Interviewer: Let's open on the starting design, a 91-residue minibinder, and its target, a 5'-nucleotidase from the Bacillus cereus group, possibly just one domain of it.
Target sequence: MHNWKVTGVDTHSSEHKAVVDLVNKGILEIPKTEDGKYTNIASINTKDAITKEEIVALSQKVNINPNQFNHVKTKGEFYKKLNKIIEKM
Starting binder sequence: LSKYKYAVIMVDDEGNVVLDPYETKEEALEAFKELKKKYPNNPVFVAKRAYVVPGYEPLLVIEDEDGNIHIIQLSPEEAEMLAEVLREVFQ

Modelled complex:
Amino acid sequence: MHNWKVTGVDTHSSEHKAVVDLVNKGILEIPKTEDGKYTNIASINTKDAITKEEIVALSQKVNINPNQFNHVKTKGEFYKKLNKIIEKM
Amino acid sequence: LSKYKYAVIMVDDEGNVVLDPYETKEEALEAFKELKKKYPNNPVFVAKRAYVVPGYEPLLVIEDEDGNIHIIQLSPEEAEMLAEVLREVFQ
Repeated sequence: MHNWKVTGVDTHSSEHKAVVDLVNKGILEIPKTEDGKYTNIASINTKDAITKEEIVALSQKVNINPNQFNHVKTKGEFYKKLNKIIEKM
Repeated sequence: LSKYKYAVIMVDDEGNVVLDPYETKEEALEAFKELKKKYPNNPVFVAKRAYVVPGYEPLLVIEDEDGNIHIIQLSPEEAEMLAEVLREVFQ
């Protein structure tokens, strides 16, 4: 028996892992459908710009000073750093 | 070792996840275009990588070439089935 792992994962893989971890921890929420016809789907492009509003909202949710994120520009950078800080807590 | 490198994944009108694997990006994109014509209102994704995260509410994670990550909540039954299929396709 062998464990398969895809090696040589591209440069965005650690950012995608951070998104998944934050969703699994309940910190980043999947949008809910009202009628229940669809499985709930969240779609995130890690290259999209992060907003100050989201930085503040998620930082407050987990009791982290939002000034820790003054240097981040993209959603991927933000989620990666946020997840790393949470793992130290 | 799988020869497939891509999958086209759709959520049908009943909420089921339907997956078709492809060897090339061009085949996957052609299939994507045909599905979008036939099912313009259904979610359809071209996955470069996909996997199941086990847990209380299992997740299907879909990664495409454009930097998008799509996360779909699965039933336990769907998660078991898709994990086996995805192991054959991507791992």
How does the binder sit?

Designer: Mostly through its strands. Strand 5 of the binder runs alongside the target strand N40 to N45, and the two backbones hydrogen-bond to each other. On one face of strand 5, the binder's I69 and I71 reach the target's H16, V19, V20 and V23, helped by L59 and V61 on strand 4. On the other, the binder's H70 meets the target's S43. At the edge, the binder's K48 forms a salt bridge with the target's D10. Bear in mind that all of this, the poses and the binding outcomes alike, is model output; nothing here is measured.

Interviewer: Start with helix 2, near the binder's C-terminus. Tell me if F90N compromises binding.

Designer: No, predicted binding is intact, about level with the starting design, which remains the incumbent. Neither F90 nor N90 holds a steady contact with the target, which probably explains the small effect. The pose shifts a little: the binder's F45 now meets the target's I41, while P43 lets go of Y38.

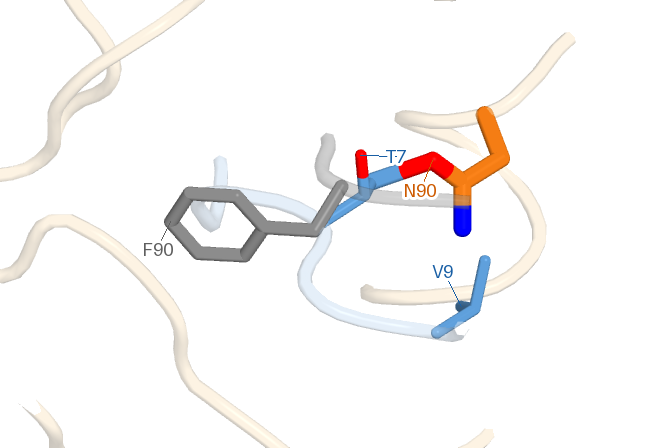
Close-up of F90N, with the old side chain in gray, the new one in orange and the target's T7 and V9 in blue. Only one of the repeated predictions is pictured each time, with dashes for its possible hydrogen bonds; some don't hold up in repeat predictions, and the text doesn't count them.

Interviewer: Next, strand 3. I'm curious whether K48V leaves the target bound more firmly than the incumbent does.

Designer: No, just about as firmly, by prediction, so the incumbent stays. K48 has its salt bridge with the target's D10, and V48, being uncharged, can't keep it. Two greasy contacts appear elsewhere, from the binder's F45 to I41 and from L86 to W4, and they may offset the loss.

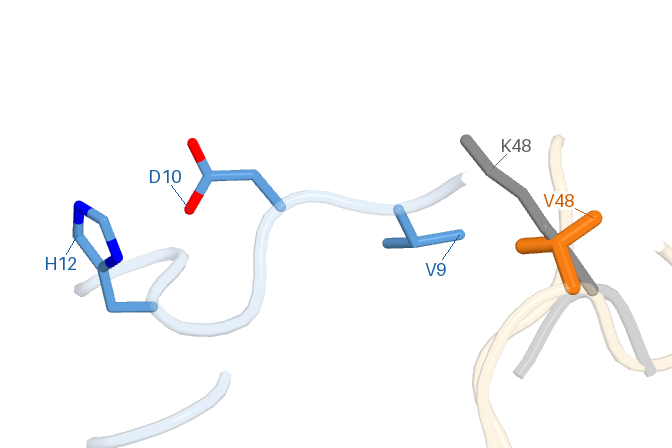
Close-up of K48V beside the target's V9, D10 and H12.

Interviewer: Now the middle of strand 5. Good or bad for binding: H70W?

Designer: Bad, the model predicts, and the edit is dropped. H70 hydrogen-bonds to the target's S43 and rests against it. With W70 the model can't place the interface with confidence, so there are no new contacts to read. My inference is that tryptophan is too bulky for a spot where histidine already fits a small polar partner.

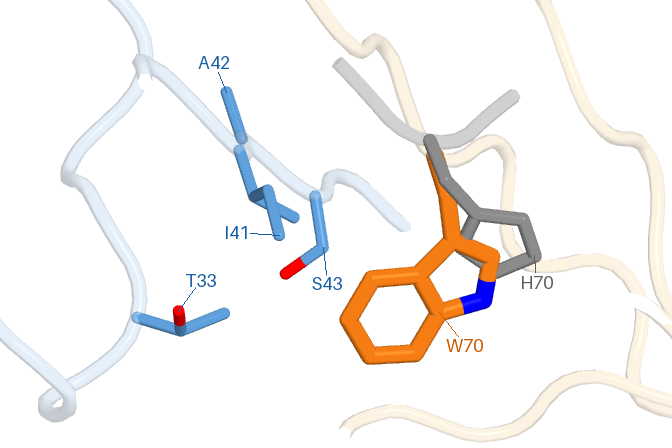
Close-up of H70W, with the target's T33, I41, A42 and S43.

Interviewer: At the start of the same strand, is G67W a gain-of-affinity substitution?

Designer: Yes, predicted affinity improves, and the G67W mutant becomes the incumbent. G67 has no side chain to offer; it only pairs backbone to backbone with the target's T46. W67 keeps that pairing and lays its ring against the target's K47. The added surface is a likely reason for the gain, though the binder's F45 also picks up I41 in this mutant.

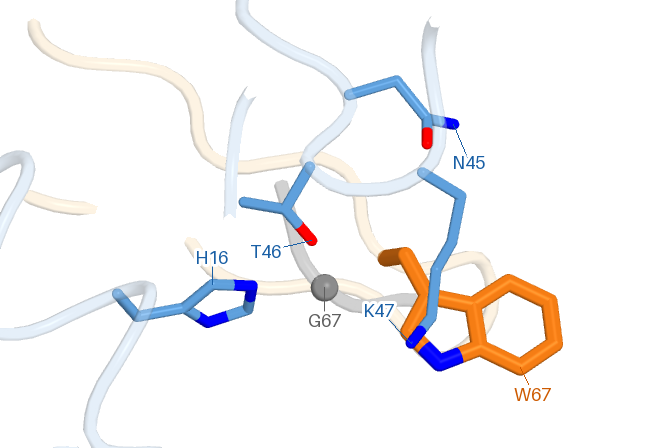
Close-up of G67W, with the target's H16, N45, T46 and K47.

Interviewer: Over on strand 1, does D12N make this binder a better binder?

Designer: Yes, it is predicted to, and the edit is carried forward on top of G67W. The local contacts don't say why: D12 only grazes the target's Y38, and so does N12. The one listed gain is at a distance, where the binder's I71 now also reaches V19. The edit removes a negative charge, but I wouldn't build a rule on that.

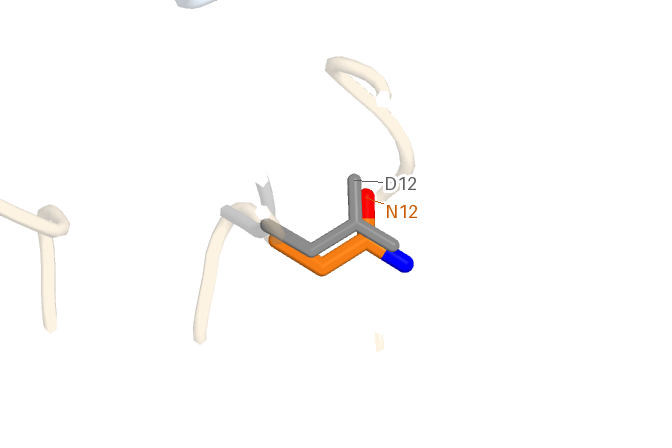
Close-up of D12N, where no target residue lies close enough to be drawn.

Interviewer: Strand 4 next. Relative to the incumbent, would L59Y be expected to raise or lower binding to the target?

Designer: Lower it, most likely, so the incumbent holds. L59 sits against the target's V23. Y59 loses that and merely brushes N24. Nearby, the binder's I71 gives up V19 and V20 and touches I30 instead, and an extra backbone hydrogen bond from Q73 to N40 doesn't make up for it. The larger, more polar ring probably disturbs a greasy patch that leucine suits.

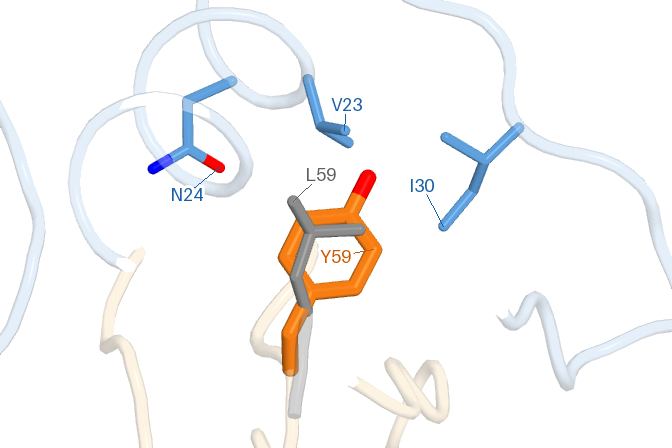
Close-up of L59Y, with the target's V23, N24 and I30.

Interviewer: That brings up I71 itself, on strand 5. Tell me if I71M compromises binding.

Designer: Yes, predicted binding is compromised, and I71 stays. It touches V19, V20 and V23 on the target while its backbone pairs with A42. M71 keeps the pairing and two of the valines but loses V20, and the pose shifts. Methionine is just as greasy, so shape is the likelier issue: a longer, floppier chain seems to fill this spot less well.

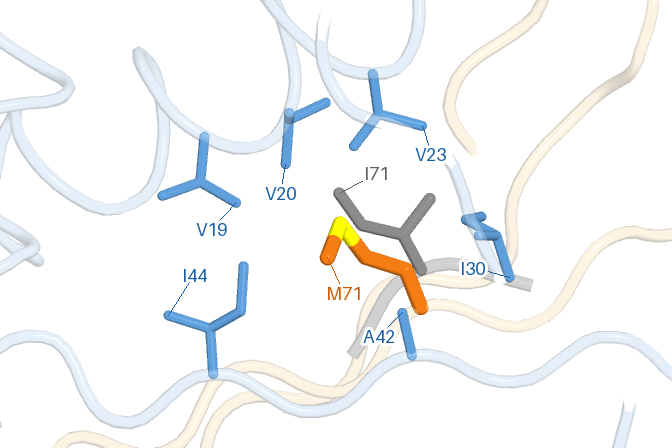
Close-up of I71M among the target's V19, V20, V23, I30, A42 and I44.

Interviewer: What about the very last residue? I'd appreciate your insight on whether Q91I binds the target more firmly than the incumbent.

Designer: No, the prediction is about the same, and the incumbent is unchanged. Q91 lies in a loose tail that just grazes the target's H2; I91 grazes N3 and K5 instead. With so little contact either way, the side chain probably has little to act on.

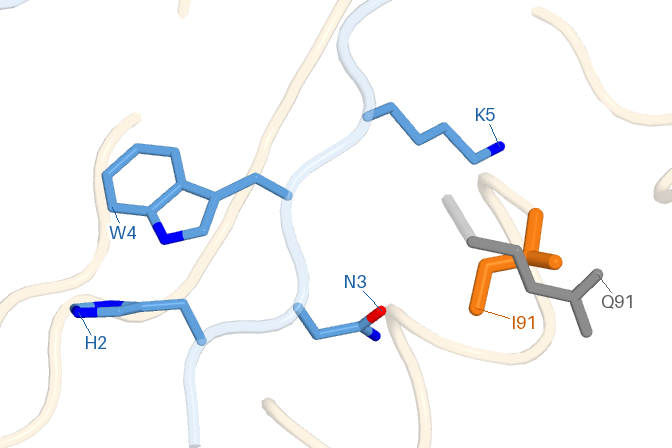
Close-up of Q91I near the target's H2, N3, W4 and K5.

Interviewer: Here's a mutant with four edits at once. Good or bad for binding: L1M, N41D, W67G and I69Y?

Designer: Bad, and by a wide margin in the predictions; none of the four is kept. In the incumbent, L1 and N41 make only light contact. W67 pairs with T46 and covers K47, while I69 touches H16, V19 and I44 and pairs with I44. The mutant's pose is too uncertain to show what replaces any of this. Giving up W67 and I69 together is a plausible cause, but the edits can't be separated here.

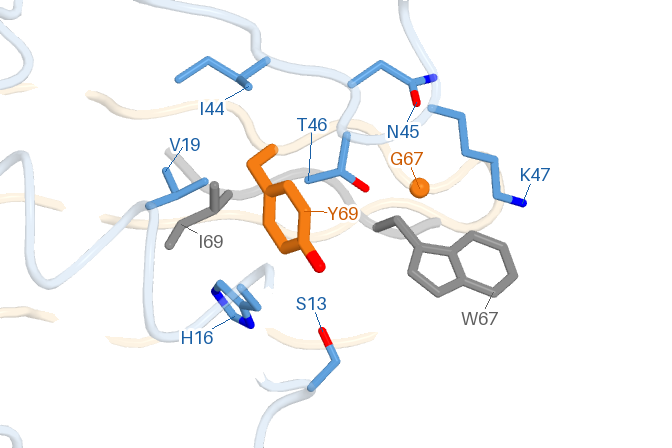
Close-up of W67G and I69Y, with the target's S13, H16, V19, I44, N45, T46 and K47.

Interviewer: Another set of four: V17K on strand 2, K48V on strand 3, E57D in a loop and V89L on helix 2. Is the combination a gain of affinity?

Designer: Yes, predicted affinity improves, and all four edits join the incumbent. The contacts hardly explain it. Positions 17 and 89 have no steady contact before or after, V48 just skims the target's W4, and D57 skims N24. By this stage K48 no longer holds its salt bridge with D10, so that isn't being given up. K48V alone made no real difference on the starting design, and no single edit can claim the credit.

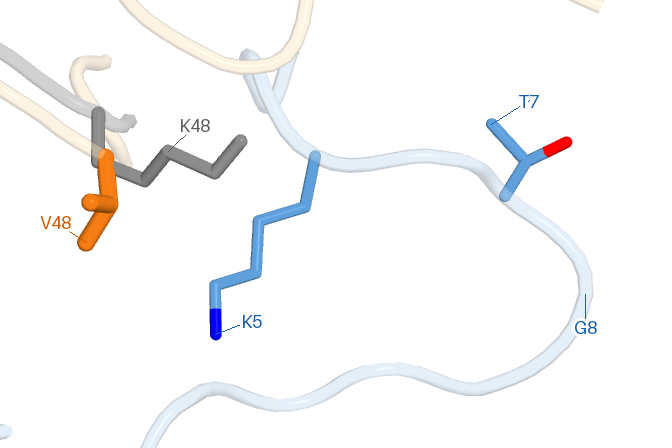
Close-up of K48V from the four-edit mutant, with the target's K5, T7 and G8.

Interviewer: Staying on strand 3, does F45Q make this a better binder?

Designer: No, a worse one by prediction, so F45 stays. F45 lies against the target's I41, and Q45 has no steady contact. The binder's D13, N42 and P43 all pick up Y38, yet the ranking still falls. The simplest inference is that a polar side chain is a poor replacement for an aromatic one beside isoleucine.

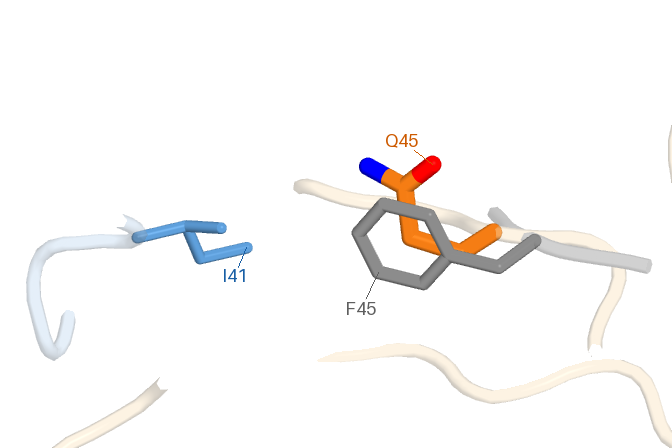
Close-up of F45Q beside the target's I41.

Interviewer: Back to helix 2. Would L89Y be expected to raise or lower binding?

Designer: Neither; it would likely leave binding about where it is, and the incumbent stands. Neither L89 nor Y89 makes steady contact with the target. The pose moves slightly, bringing the binder's N42 and P43 against Y38, with no predicted benefit.

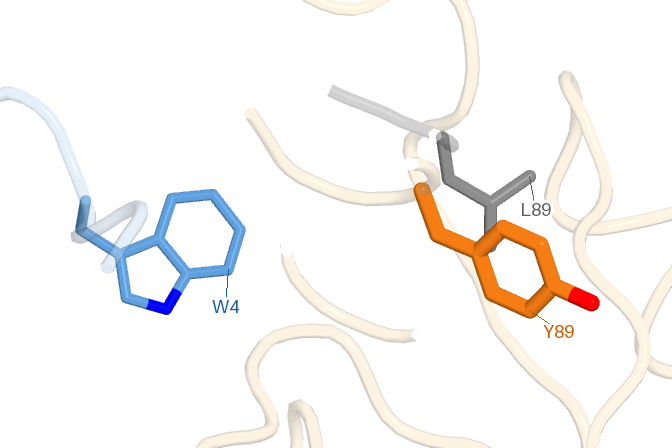
Close-up of L89Y, with the target's W4.

Interviewer: Four more together: V53I, D57N, E63L and L86M. Tell me if they compromise binding.

Designer: Yes, badly, according to the model, and all four are dropped. Yet most contacts survive. I53 gains a firmer hold on V20, L63 still covers H16 as E63 does, N57 grazes K32 instead of N24, and M86 grazes H2. The listed loss is I71's contact with V20, which seems too little to explain so large a drop. I can't say which edit does the harm.

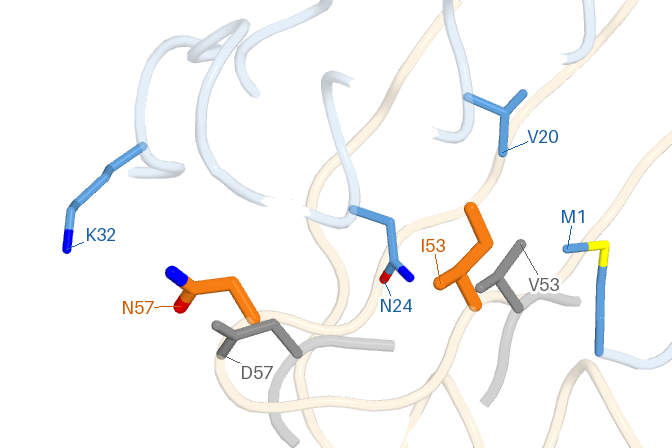
Close-up of V53I and D57N, with the target's M1, V20, N24 and K32.

Interviewer: And A7Y, F45V, I69Y and I71W? Is the target held more firmly than by the incumbent?

Designer: No, far less firmly, by prediction, and the incumbent stays. All four positions are in use: A7 against W4, F45 against I41, and I69 and I71 along the helix residues H16, V19, V20 and V23. The model finds no reliable arrangement for the mutant. Bulky rings at 69 and 71 may crowd that face, though the edits are tested only as a group.

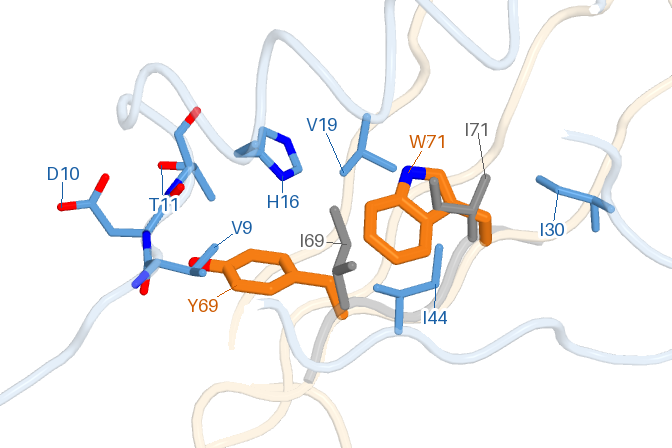
Close-up of I69Y and I71W, with the target's V9, D10, T11, H16, V19, I30 and I44.

Interviewer: Good or bad for binding: L1M, Y51P, H70I and Q73D?

Designer: Bad, and again the predicted drop is large, so nothing is carried forward. L1 has no steady contact to lose, but Y51 covers the target's M1, H70 hydrogen-bonds to S43, and Q73 hydrogen-bonds to N40 through both backbone and side chain. The mutant's interface can't be read with confidence. Isoleucine can't replace H70's side-chain hydrogen bond, which may be part of the trouble.

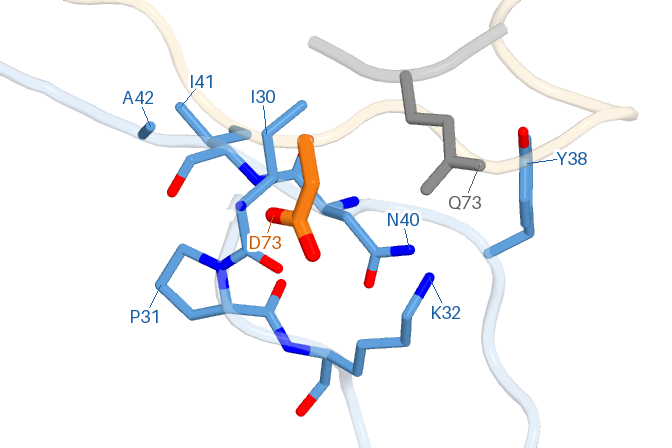
Close-up of Q73D, with the target's I30, P31, K32, Y38, N40, I41 and A42.

Interviewer: Then a greasier set: L1T, N68I, Q73I and S75F. Is affinity gained?

Designer: No, the model predicts a large reduction, and the incumbent is kept. This time the pose is readable. I68 still touches N45 but loses N68's hydrogen bond to it. I73 keeps its backbone pairing with N40 and gains I30, but loses the side-chain hydrogen bond. The binder's D66 also loses its backbone hydrogen bond to N45. Positions 1 and 75 stay out of contact. Swapping polar side chains for greasy ones beside asparagines is a likely cost, shared in some unknown way among the edits.

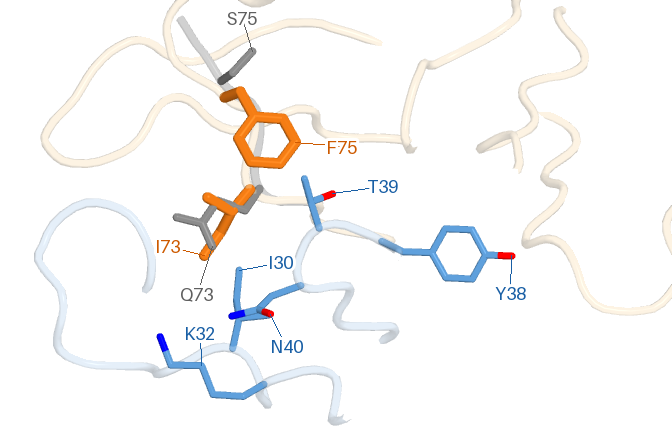
Close-up of Q73I and S75F, with the target's I30, K32, Y38, T39 and N40.

Interviewer: One on strand 4: does V61E make the binder better?

Designer: No, far worse, by prediction, and V61 stays. V61 sits against the target's V20, and with E61 the model no longer settles on a trustworthy pose. A negative charge placed against a greasy valine is the likely problem.

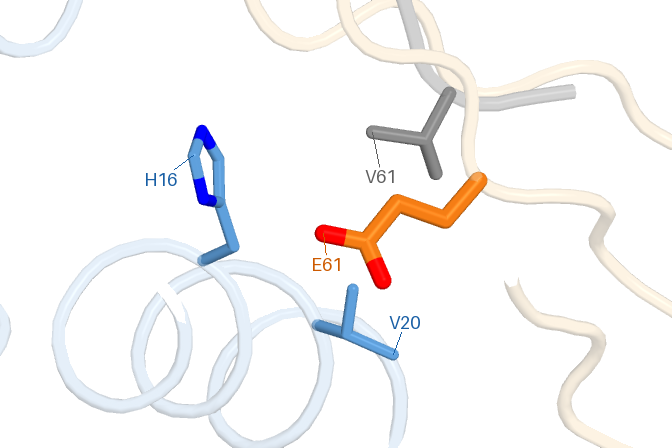
Close-up of V61E, with the target's H16 and V20.

Interviewer: So which design finishes as the best?

Designer: The incumbent we've just kept: the starting design plus G67W, D12N, V17K, K48V, E57D and V89L. It is predicted to bind far better than the start, with a confidently modelled interface.
Final binder sequence: LSKYKYAVIMVNDEGNKVLDPYETKEEALEAFKELKKKYPNNPVFVAVRAYVVPGYDPLLVIEDEDWNIHIIQLSPEEAEMLAEVLRELFQ

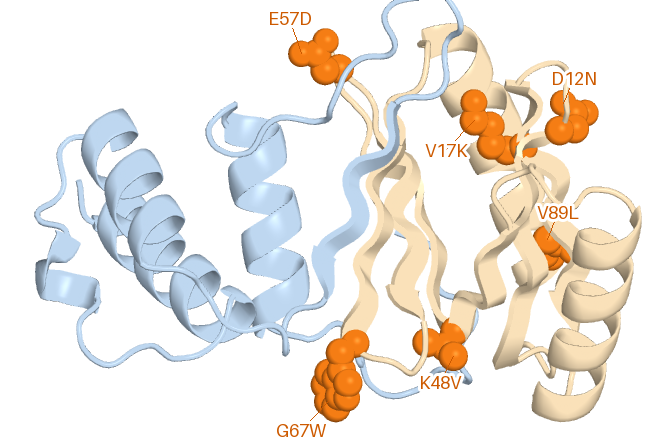
The whole final complex, target in pale blue and binder in pale orange, with the side chains that differ from the start as orange spheres.

Interviewer: What does this target want from a binder?

Designer: The predictions favor a strand paired with the target's N40 to T46, carrying different side chains on its two faces. Toward H16, V19, V20 and V23, they favor compact greasy residues: L59, V61, I69 and I71. At 59 tyrosine loses ground, at 71 even methionine does, and at 61 a charge does great harm. Tyrosine at 69 appears only in mixed mutants that fail, so that case is weaker.

Where the target is polar, the predictions favor side chains that hydrogen-bond: H70 for S43, N68 for N45, Q73 for N40. Only H70W is tested alone there; the evidence at 68 and 73 comes from groups. At the ends of the interface, broad aromatics do well: W67 over K47 and F45 against I41.

Positions 48, 89 and 91 look tolerant. So does 90, but F90N is tested only on the starting design, and in the final model F90 touches W4, so I'd treat that one as open. The gains from D12N and from the set of four remain unexplained by contacts, and are best reused with caution.